The target is ethanolamine-phosphate cytidylyltransferase.

Target sequence: MSETKGQKRVYVDMVGDLWHYGHVNFCRQAKALGDYLIVGICKDEDVTGYKRAPILHGHERVASAEGCKYVDEVLYDDVPLVVTKEFIEKHRIDIVAHGSDFDTAKLEKYYKAPMDLGIFQMLPYTGGISTTEILTRIRDGGHLDHITKKDG

Starting minibinder: NEIREERIKLYALIEAFVNGAPLDELREKLLKAVKNPKQRAFFQEHSKLQPGFHELLDEVVAEAEQ

Predicted structure:
């Protein structure tokens, strides 16, 4: 890691779907690693291979992230699937961080370059909240019943 | 390939640490890993930016050898 007197630039990426306090806590922790937090929002075309497509469209997820007080910059079109040395250099990234709830083999595949450069940090996941947890509460809590009762 | 395998092993332990795995279990796994000098050197070199974990690793290395 280069030791300079300039700002330390931290990069994280995320789906950022149904923005909740878990996203906020993660961004707060990531910002605390440095001075300037760049959040990459995964592109819609890059997440279509997941078991579940995001609920919000890409530009909505970008707007949600832009509203977070710990986030200094949001990237979308330039967000890569694999974080390369070229991407790190282009954005002058000093630290790449990621949550700790991902398959380690896949994590190594996507973040090999930051790991090799010695700038990769894992951050704890906020328990008790997730997009899946939110959807489960909606499904099981009767929250959809009022929509049909109100004649929509 | 050998470096990939060692990265995966290291970051699996870091993930367990960050997620709050019992420290006595983690220390035991680390003690076994650092008996191999090559694996010990790799873990020490590539965990420098993992606060808390790096300190734990240093303690385990000191305990395992002089």
């Amino acid at each position: 890691m280069s030791e300079t007197k300039g700002q330390k630039r931290v990069y994280v990426d995320m789906v950022g779907d149904l923005w909740h306090y878990g996203h906020v806590n993660f961004c707060r922790q990531a910002k605390a690693l440095g001075d300037y937090l760049i959040v990459g929002i995964c592109k819609d075309e890059d997440v279509t291979g997941y078991k579940r497509a995001p609920i919000l469209h890409g530009h909505e997820r970008v707007a949600s992230a832009e509203g977070c007080k710990y986030v200094d910059e949001v990237l979308y079109d330039d967000v890569p699937l694999v974080v390369t040395k070229e991407f790190i250099e282009k954005h002058r990234i000093d630290i790449v961080a990621h949550g700790s709830d991902f398959d380690t083999a896949k994590l190594e595949k996507y973040y090999k370059a930051p790991m090799d450069l010695g700038i990769f940090q894992m951050l704890p996941y906020t328990g008790g909240i997730s997009t899946t947890e939110i959807l489960t509460r909606i499904r099981d809590g009767g929250h959809l019943d009022h929509i049909t009762k109100k004649d929509g | 390939n050998e470096i990939r395998e060692e990265r995966i092993k290291l970051y699996a332990l870091i993930e367990a640490f960050v997620n709050g795995a019992p420290l006595d279990e983690l220390r035991e796994k680390l003690l076994k890993a650092v008996k191999n000098p090559k694996q010990r050197a790799f873990f020490q070199e590539h965990s420098k930016l993992q606060p808390g974990f790096h300190e734990l690793l240093d303690e385990v290395v000191a305990e395992a050898e002089q």

All structures and effects described here come from computer prediction, and none has been confirmed by experiment.

The first step changes the binder's glutamate 15 to leucine, and the modelled interface is essentially unchanged. Glu15, in the first helix, lies against the target's Ser100 and Met122 and hydrogen-bonds to Thr104. Leucine gives up that bond and adds contact with the target's Asp103 and Leu107, while the binder's Arg7 and Ile8 lose some packing. The gains and losses may cancel, and the starting design remains the parent sequence, the one each new substitution builds on.

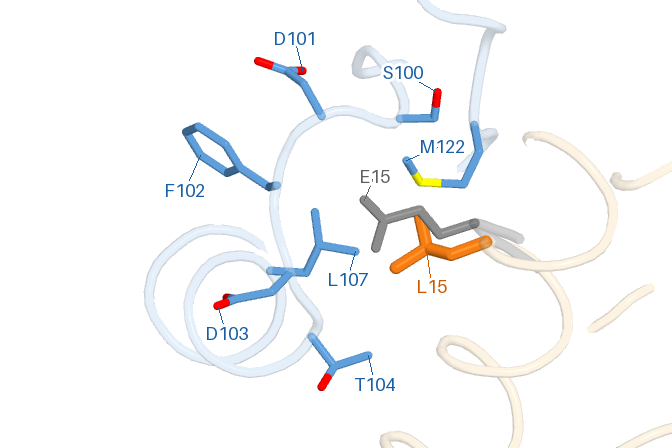
Glutamate 15 to leucine near the target's Ser100, Thr104, Leu107 and Met122, with the old side chain gray, the new one orange and target residues blue. Here and below, any dashes link polar atoms that lie close in one sampled model; only those that persist from model to model count as bonds in the text.

Changing glutamate 15 to arginine together with proline 51 to phenylalanine is expected to hurt. The binder can no longer be placed reliably on the target. Arginine reverses the charge beside the target's Met122, and phenylalanine adds bulk in the fourth helix, where proline only grazed the target's Gln121. Either could be responsible, and both are dropped.

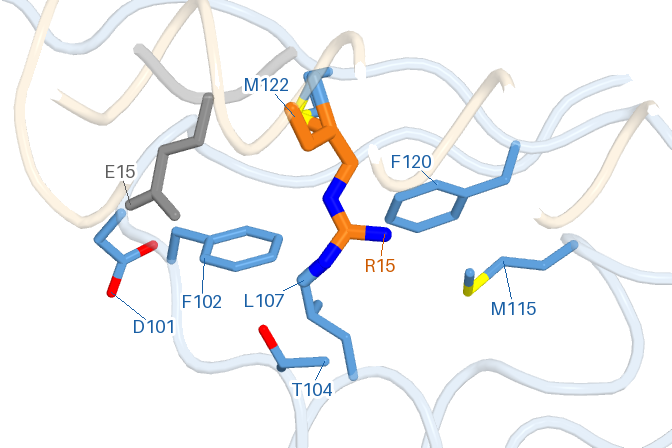
Glutamate 15 to arginine, with the target's Thr104, Leu107 and Met122.

With glutamine 50 to glutamate, the modelled interface deteriorates, and the binder's position becomes uncertain. Gln50 sits in a loop, resting on the target's Gln121 and hydrogen-bonding to the backbone of Phe120. Glutamate has nearly the same shape but cannot donate a hydrogen bond, which may be what this target strand needs. Glutamine stays.

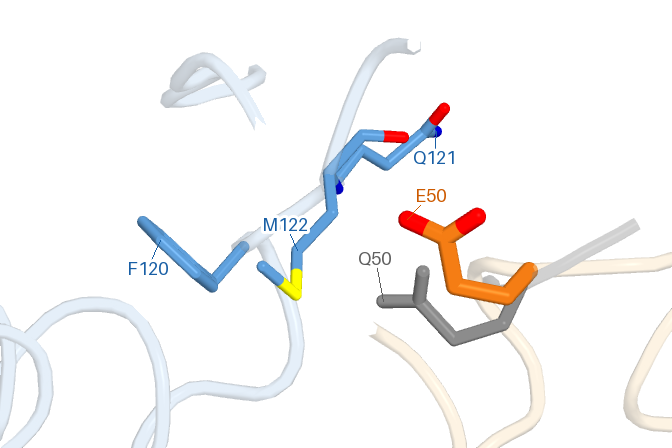
Glutamine 50 to glutamate, overlaid on the parent's pose beside the target's Phe120, Gln121 and Met122.

The next step pairs valine 18 to alanine with asparagine 19 to leucine, and is expected to hurt. No dependable complex emerges. In the parent sequence, Val18 nestles against the target's Met122, Leu123 and Pro124, and Asn19 hydrogen-bonds to Ser100. Alanine offers less hydrophobic surface and leucine has no polar group, so both plausibly cost something. Neither is kept.

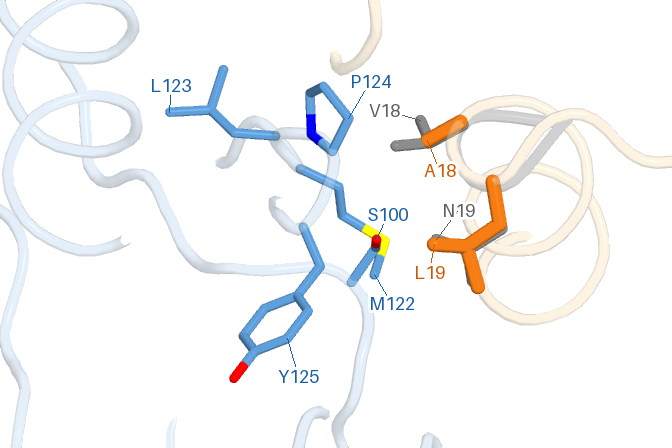
Valine 18 to alanine and asparagine 19 to leucine, overlaid on the parent's pose near the target's Ser100, Leu123 and Pro124.

Arginine 4 to isoleucine, combined with glutamate 15 to aspartate, leaves the modelled interface about level. Ile4 still touches the target's Glu108 but cannot form arginine's salt bridge. The shorter Asp15 keeps only the contact with the target's Met122. Apparently neither that salt bridge nor the bond to Thr104 is essential here. The parent sequence stands.

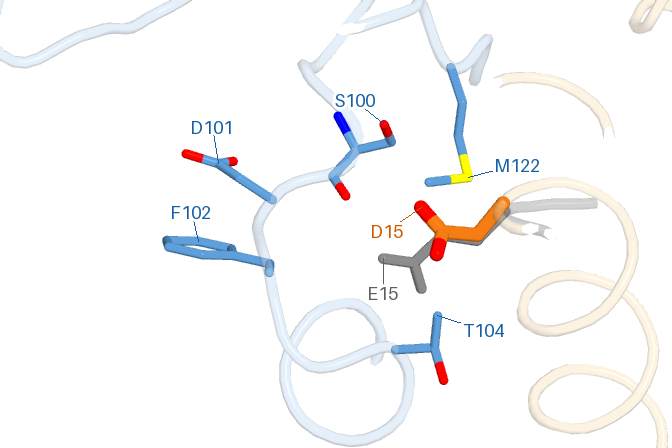
Glutamate 15 to aspartate, with the target's Ser100, Thr104 and Met122.

When arginine 7 to histidine accompanies tyrosine 11 to histidine, the modelled interface deteriorates. Arg7 had formed salt bridges with the target's Glu108 and Asp116, and Tyr11 had covered its Met115, Phe120 and Met122. Histidine is shorter than arginine, usually neutral, and less hydrophobic than tyrosine, so it may serve neither role. The variant finds no trustworthy placement and is set aside.

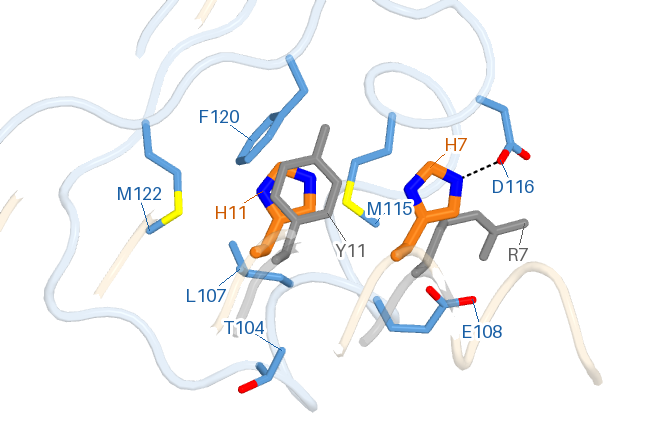
Arginine 7 to histidine and tyrosine 11 to histidine, with the target's Glu108, Met115, Asp116, Phe120 and Met122.

Leucine 49 to valine is expected to help. In the binder's loop, Leu49 leaned on the target's Ile119, whereas Val49 makes a backbone hydrogen bond to Gln121. The binder's Asn19 gains a bond to the target's Tyr125 backbone, while Glu15 loses its bond to Thr104 and Gln50 its bond to Phe120. The smaller side chain may let the loop settle differently along the target strand. This variant becomes the parent sequence.

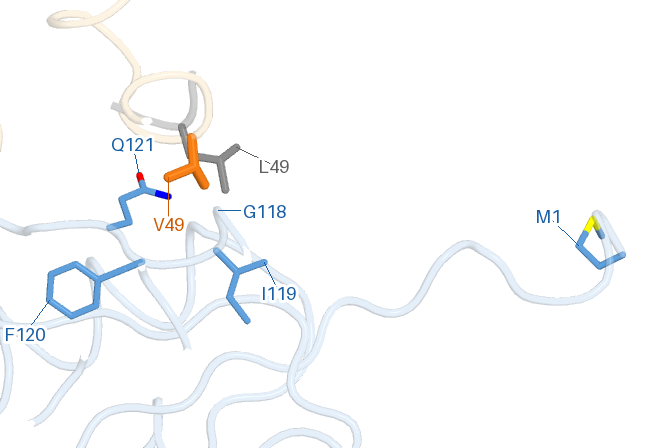
Leucine 49 to valine, beside the target's Ile119, Phe120 and Gln121.

With glutamate 15 to isoleucine and glycine 52 to aspartate, the modelled interface improves greatly. Ile15 touches the same target residues as glutamate did, Ser100 and Met122, while position 52, in the fourth helix, makes no lasting contact before or after. Packing appears between the binder's Ile8 and the target's Glu108, Val18 and Leu123, and Val49 and Phe120, though Asn19 lets go of Tyr125.

Isoleucine could suit the greasy Met122, and replacing a flexible glycine could steady the helix. But leucine at 15 made no difference earlier, so hydrophobicity alone is not a sufficient explanation, and the credit cannot be divided. Both substitutions join the parent sequence.

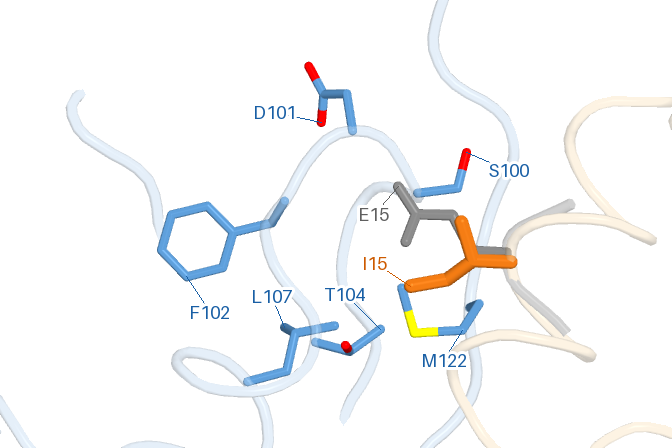
Glutamate 15 to isoleucine, with the target's Ser100, Leu107 and Met122.

The following step combines arginine 4 to lysine, isoleucine 15 to valine, glutamine 50 to histidine and proline 51 to serine. It is expected to hurt badly. Lys4 loses the salt bridge to the target's Glu108, and Val15 meets the same neighbors with a smaller side chain. His50 keeps the hydrogen bond that Gln50 now makes to the target's Met122 backbone, but rests on Gln121 instead of Met122. Ser51 drifts out of contact, and the binder's Ile8, Asn19 and Val49 also lose interactions. No single culprit can be named, and the set is discarded.

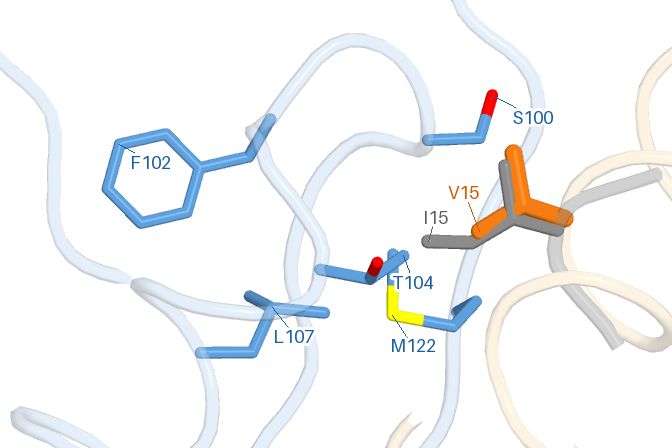
Isoleucine 15 to valine, with the target's Ser100 and Met122.

The modelled interface deteriorates sharply under valine 18 to alanine plus proline 51 to alanine, leaving the binder's placement unresolved. Val18 had been touching the target's Ser100, Leu123 and Pro124, whereas Pro51 only brushed Gln121. Both variants carrying Ala18 have fared poorly, suggesting that valine's bulk matters, although proline could also be shaping the adjacent loop. The parent sequence keeps both residues.

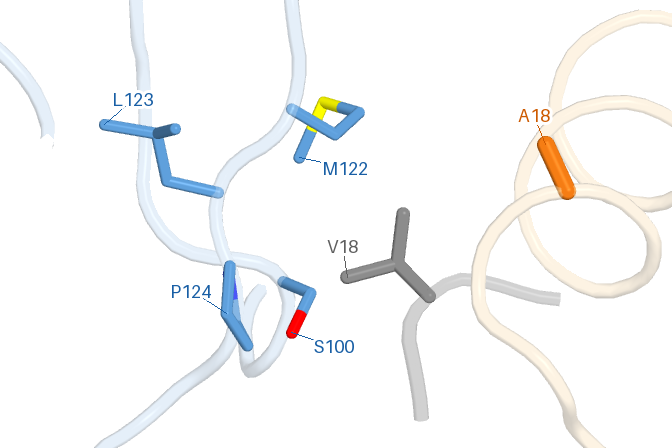
Valine 18 to alanine, overlaid on the parent's pose against the target's Ser100, Leu123 and Pro124.

On its own, glutamine 50 to phenylalanine is expected to hurt a great deal. Gln50 lies against the target's Met122 and bonds to its backbone, and with phenylalanine the prediction settles on no reliable arrangement. Like glutamate, this side chain has no hydrogen-bond donor, and its ring may also fit poorly. Glutamine is retained.

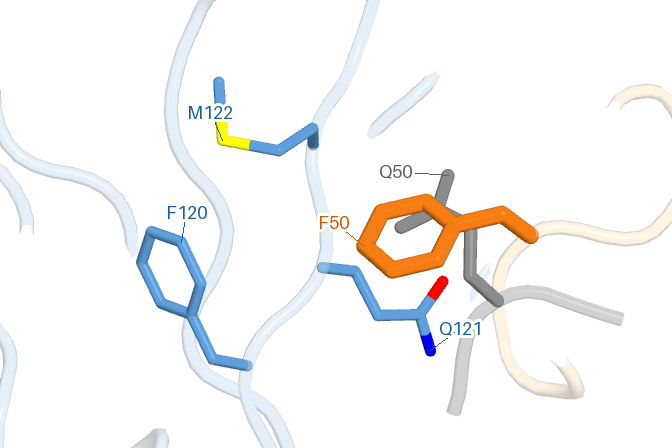
Glutamine 50 to phenylalanine, near the target's Phe120, Gln121 and Met122.

Arginine 4 to aspartate comes next, with isoleucine 15 to valine, and the modelled interface deteriorates markedly. Asp4 replaces the salt bridge with a negative charge close to the target's Glu108. Val15 still meets the target's Ser100 and Met122 and adds Thr104. Repulsion is a plausible cause, but Val15 also appeared in an earlier large decline, so it remains a suspect. Neither goes forward.

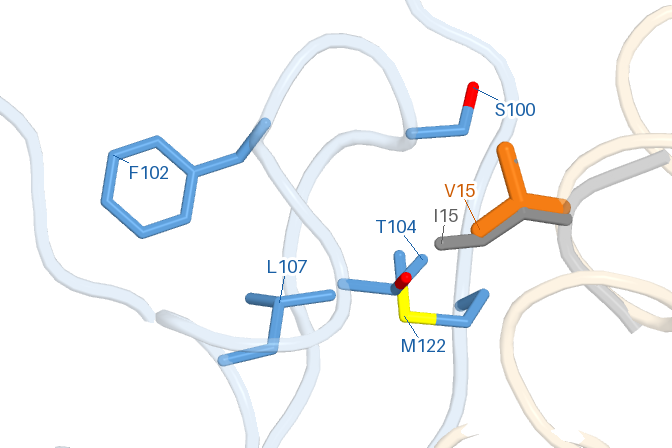
Isoleucine 15 to valine, among the target's Ser100, Thr104 and Met122.

A step combining arginine 7 to leucine, tyrosine 11 to alanine, isoleucine 15 to phenylalanine and asparagine 19 to tyrosine is expected to hurt severely. No credible docking remains. The substitutions remove Arg7's charge and Tyr11's ring, along with the hydrogen bond Tyr11 now makes to the target's Phe120 backbone. They also put large rings beside the target's Ser100, where Ile15 packed and Asn19 hydrogen-bonded. Any of these could contribute, and all are dropped.

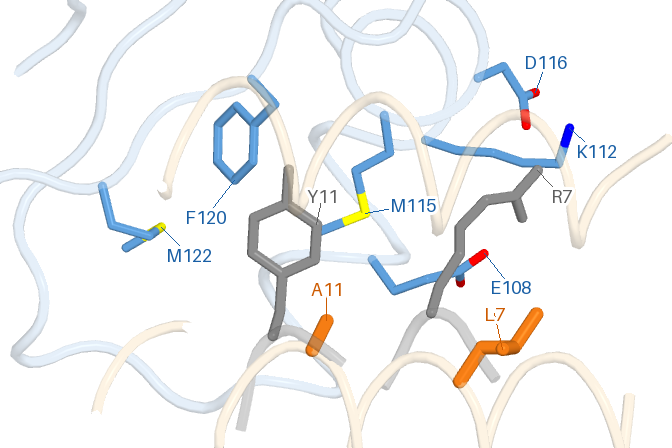
Arginine 7 to leucine and tyrosine 11 to alanine, overlaid on the parent's pose near the target's Glu108, Asp116, Phe120 and Met122.

With arginine 7 to glutamate, isoleucine 8 to valine, isoleucine 15 to leucine and glutamine 50 to valine, the modelled interface deteriorates steeply, and the binding mode is unclear. Glu7 would face the target's acidic Glu108 and Asp116. Val8 has less bulk to offer its Thr104, Ala105 and Glu108, Leu15 changes the shape presented to Met122, and Val50 lacks glutamine's amide. These possible costs cannot be separated, and the parent sequence is unchanged.

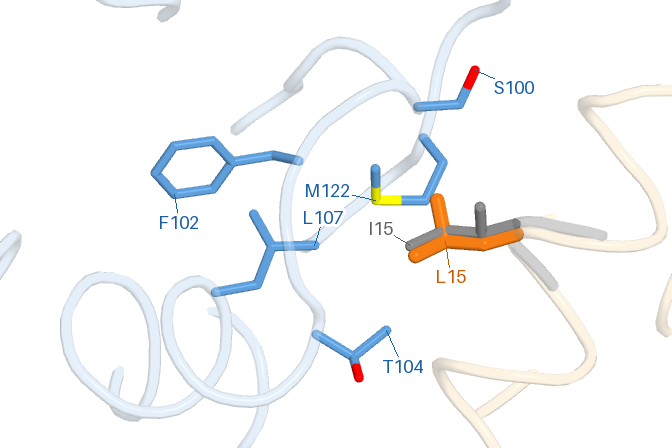
Isoleucine 15 to leucine, overlaid on the parent's pose beside the target's Ser100 and Met122.

Histidine 46 to tyrosine, in the third helix, is expected to hurt considerably. Both side chains only skim the target's Met115, so the local contacts do not explain it. Elsewhere, the binder's Ile8 loses the target's Glu108, Asn19 the Ser100 backbone, and Val49 Phe120. Perhaps the larger ring nudges the whole binder. Histidine stays.

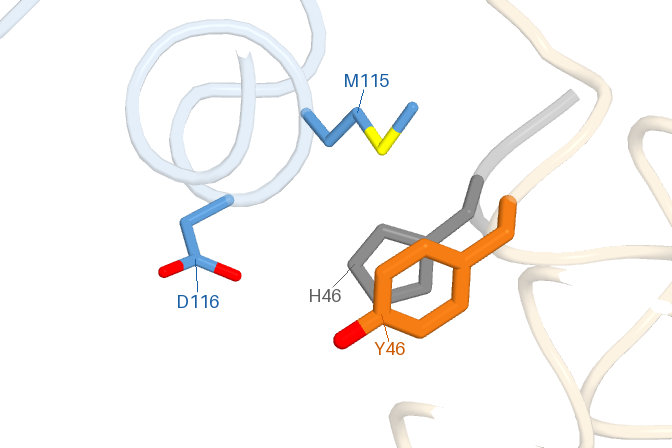
Histidine 46 to tyrosine, near the target's Met115 and Asp116.

Another step brings together isoleucine 3 to glutamate, glutamate 6 to leucine, alanine 12 to glycine and aspartate 58 to asparagine, and the modelled interface improves. Positions 3 and 6 in the first helix and 58 in the fourth have no persistent target contact, and position 12 only brushes the target's Thr104 either way. The binder's Arg7 gains packing against the target's Lys112, and His46 against Asp116. The effect is probably indirect and cannot be assigned to one substitution. All four are kept.

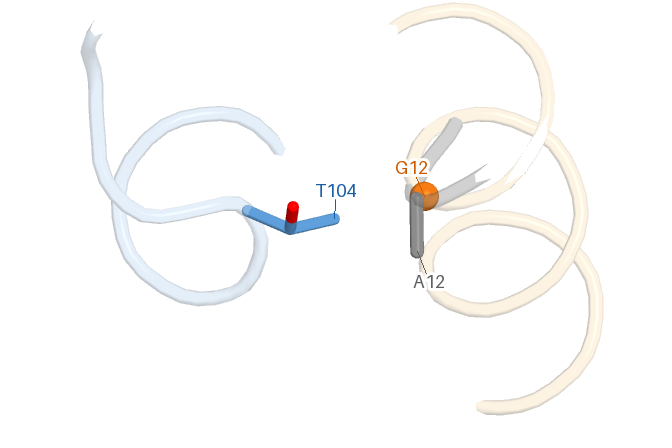
Alanine 12 to glycine, beside the target's Thr104.

That variant is the best overall, with a confidently modelled interface predicted to be far better than the starting one. It carries Glu3, Leu6, Gly12, Ile15, Val49, Asp52 and Asn58.

Final sequence: NEERELRIKLYGLIIAFVNGAPLDELREKLLKAVKNPKQRAFFQEHSKVQPDFHELLNEVVAEAEQ

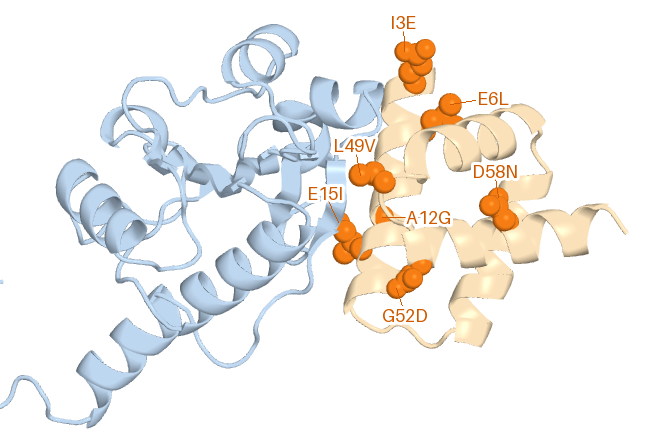
The whole final complex, with the target pale blue, the binder pale orange and side chains that differ from the start as orange spheres.

For this target, the predictions favor a helix that meets an acidic patch at one end and a hydrophobic strand farther along. On the binder, that means a long, positive Arg7 for the target's Glu108 and Asp116, with Arg4 as a seemingly more replaceable helper. Ile8 packs against the target's helix, while aromatic Tyr11 and aliphatic Ile14, Ile15 and Val18 cover the surface formed by Met115, Phe120, Met122, Leu123 and Pro124. Polar Asn19 bonds to the target's Ser100. Much of this rests on contacts and combined substitutions.

Single substitutions give the clearest guidance: the predictions prefer a compact valine at 49, glutamine at 50 to bond with the target's backbone, and histidine over tyrosine at 46. They argue against glutamate or phenylalanine at 50 and, less directly, against negative charge at 4 or 7 and smaller side chains at 11, 18 or in place of Ile15.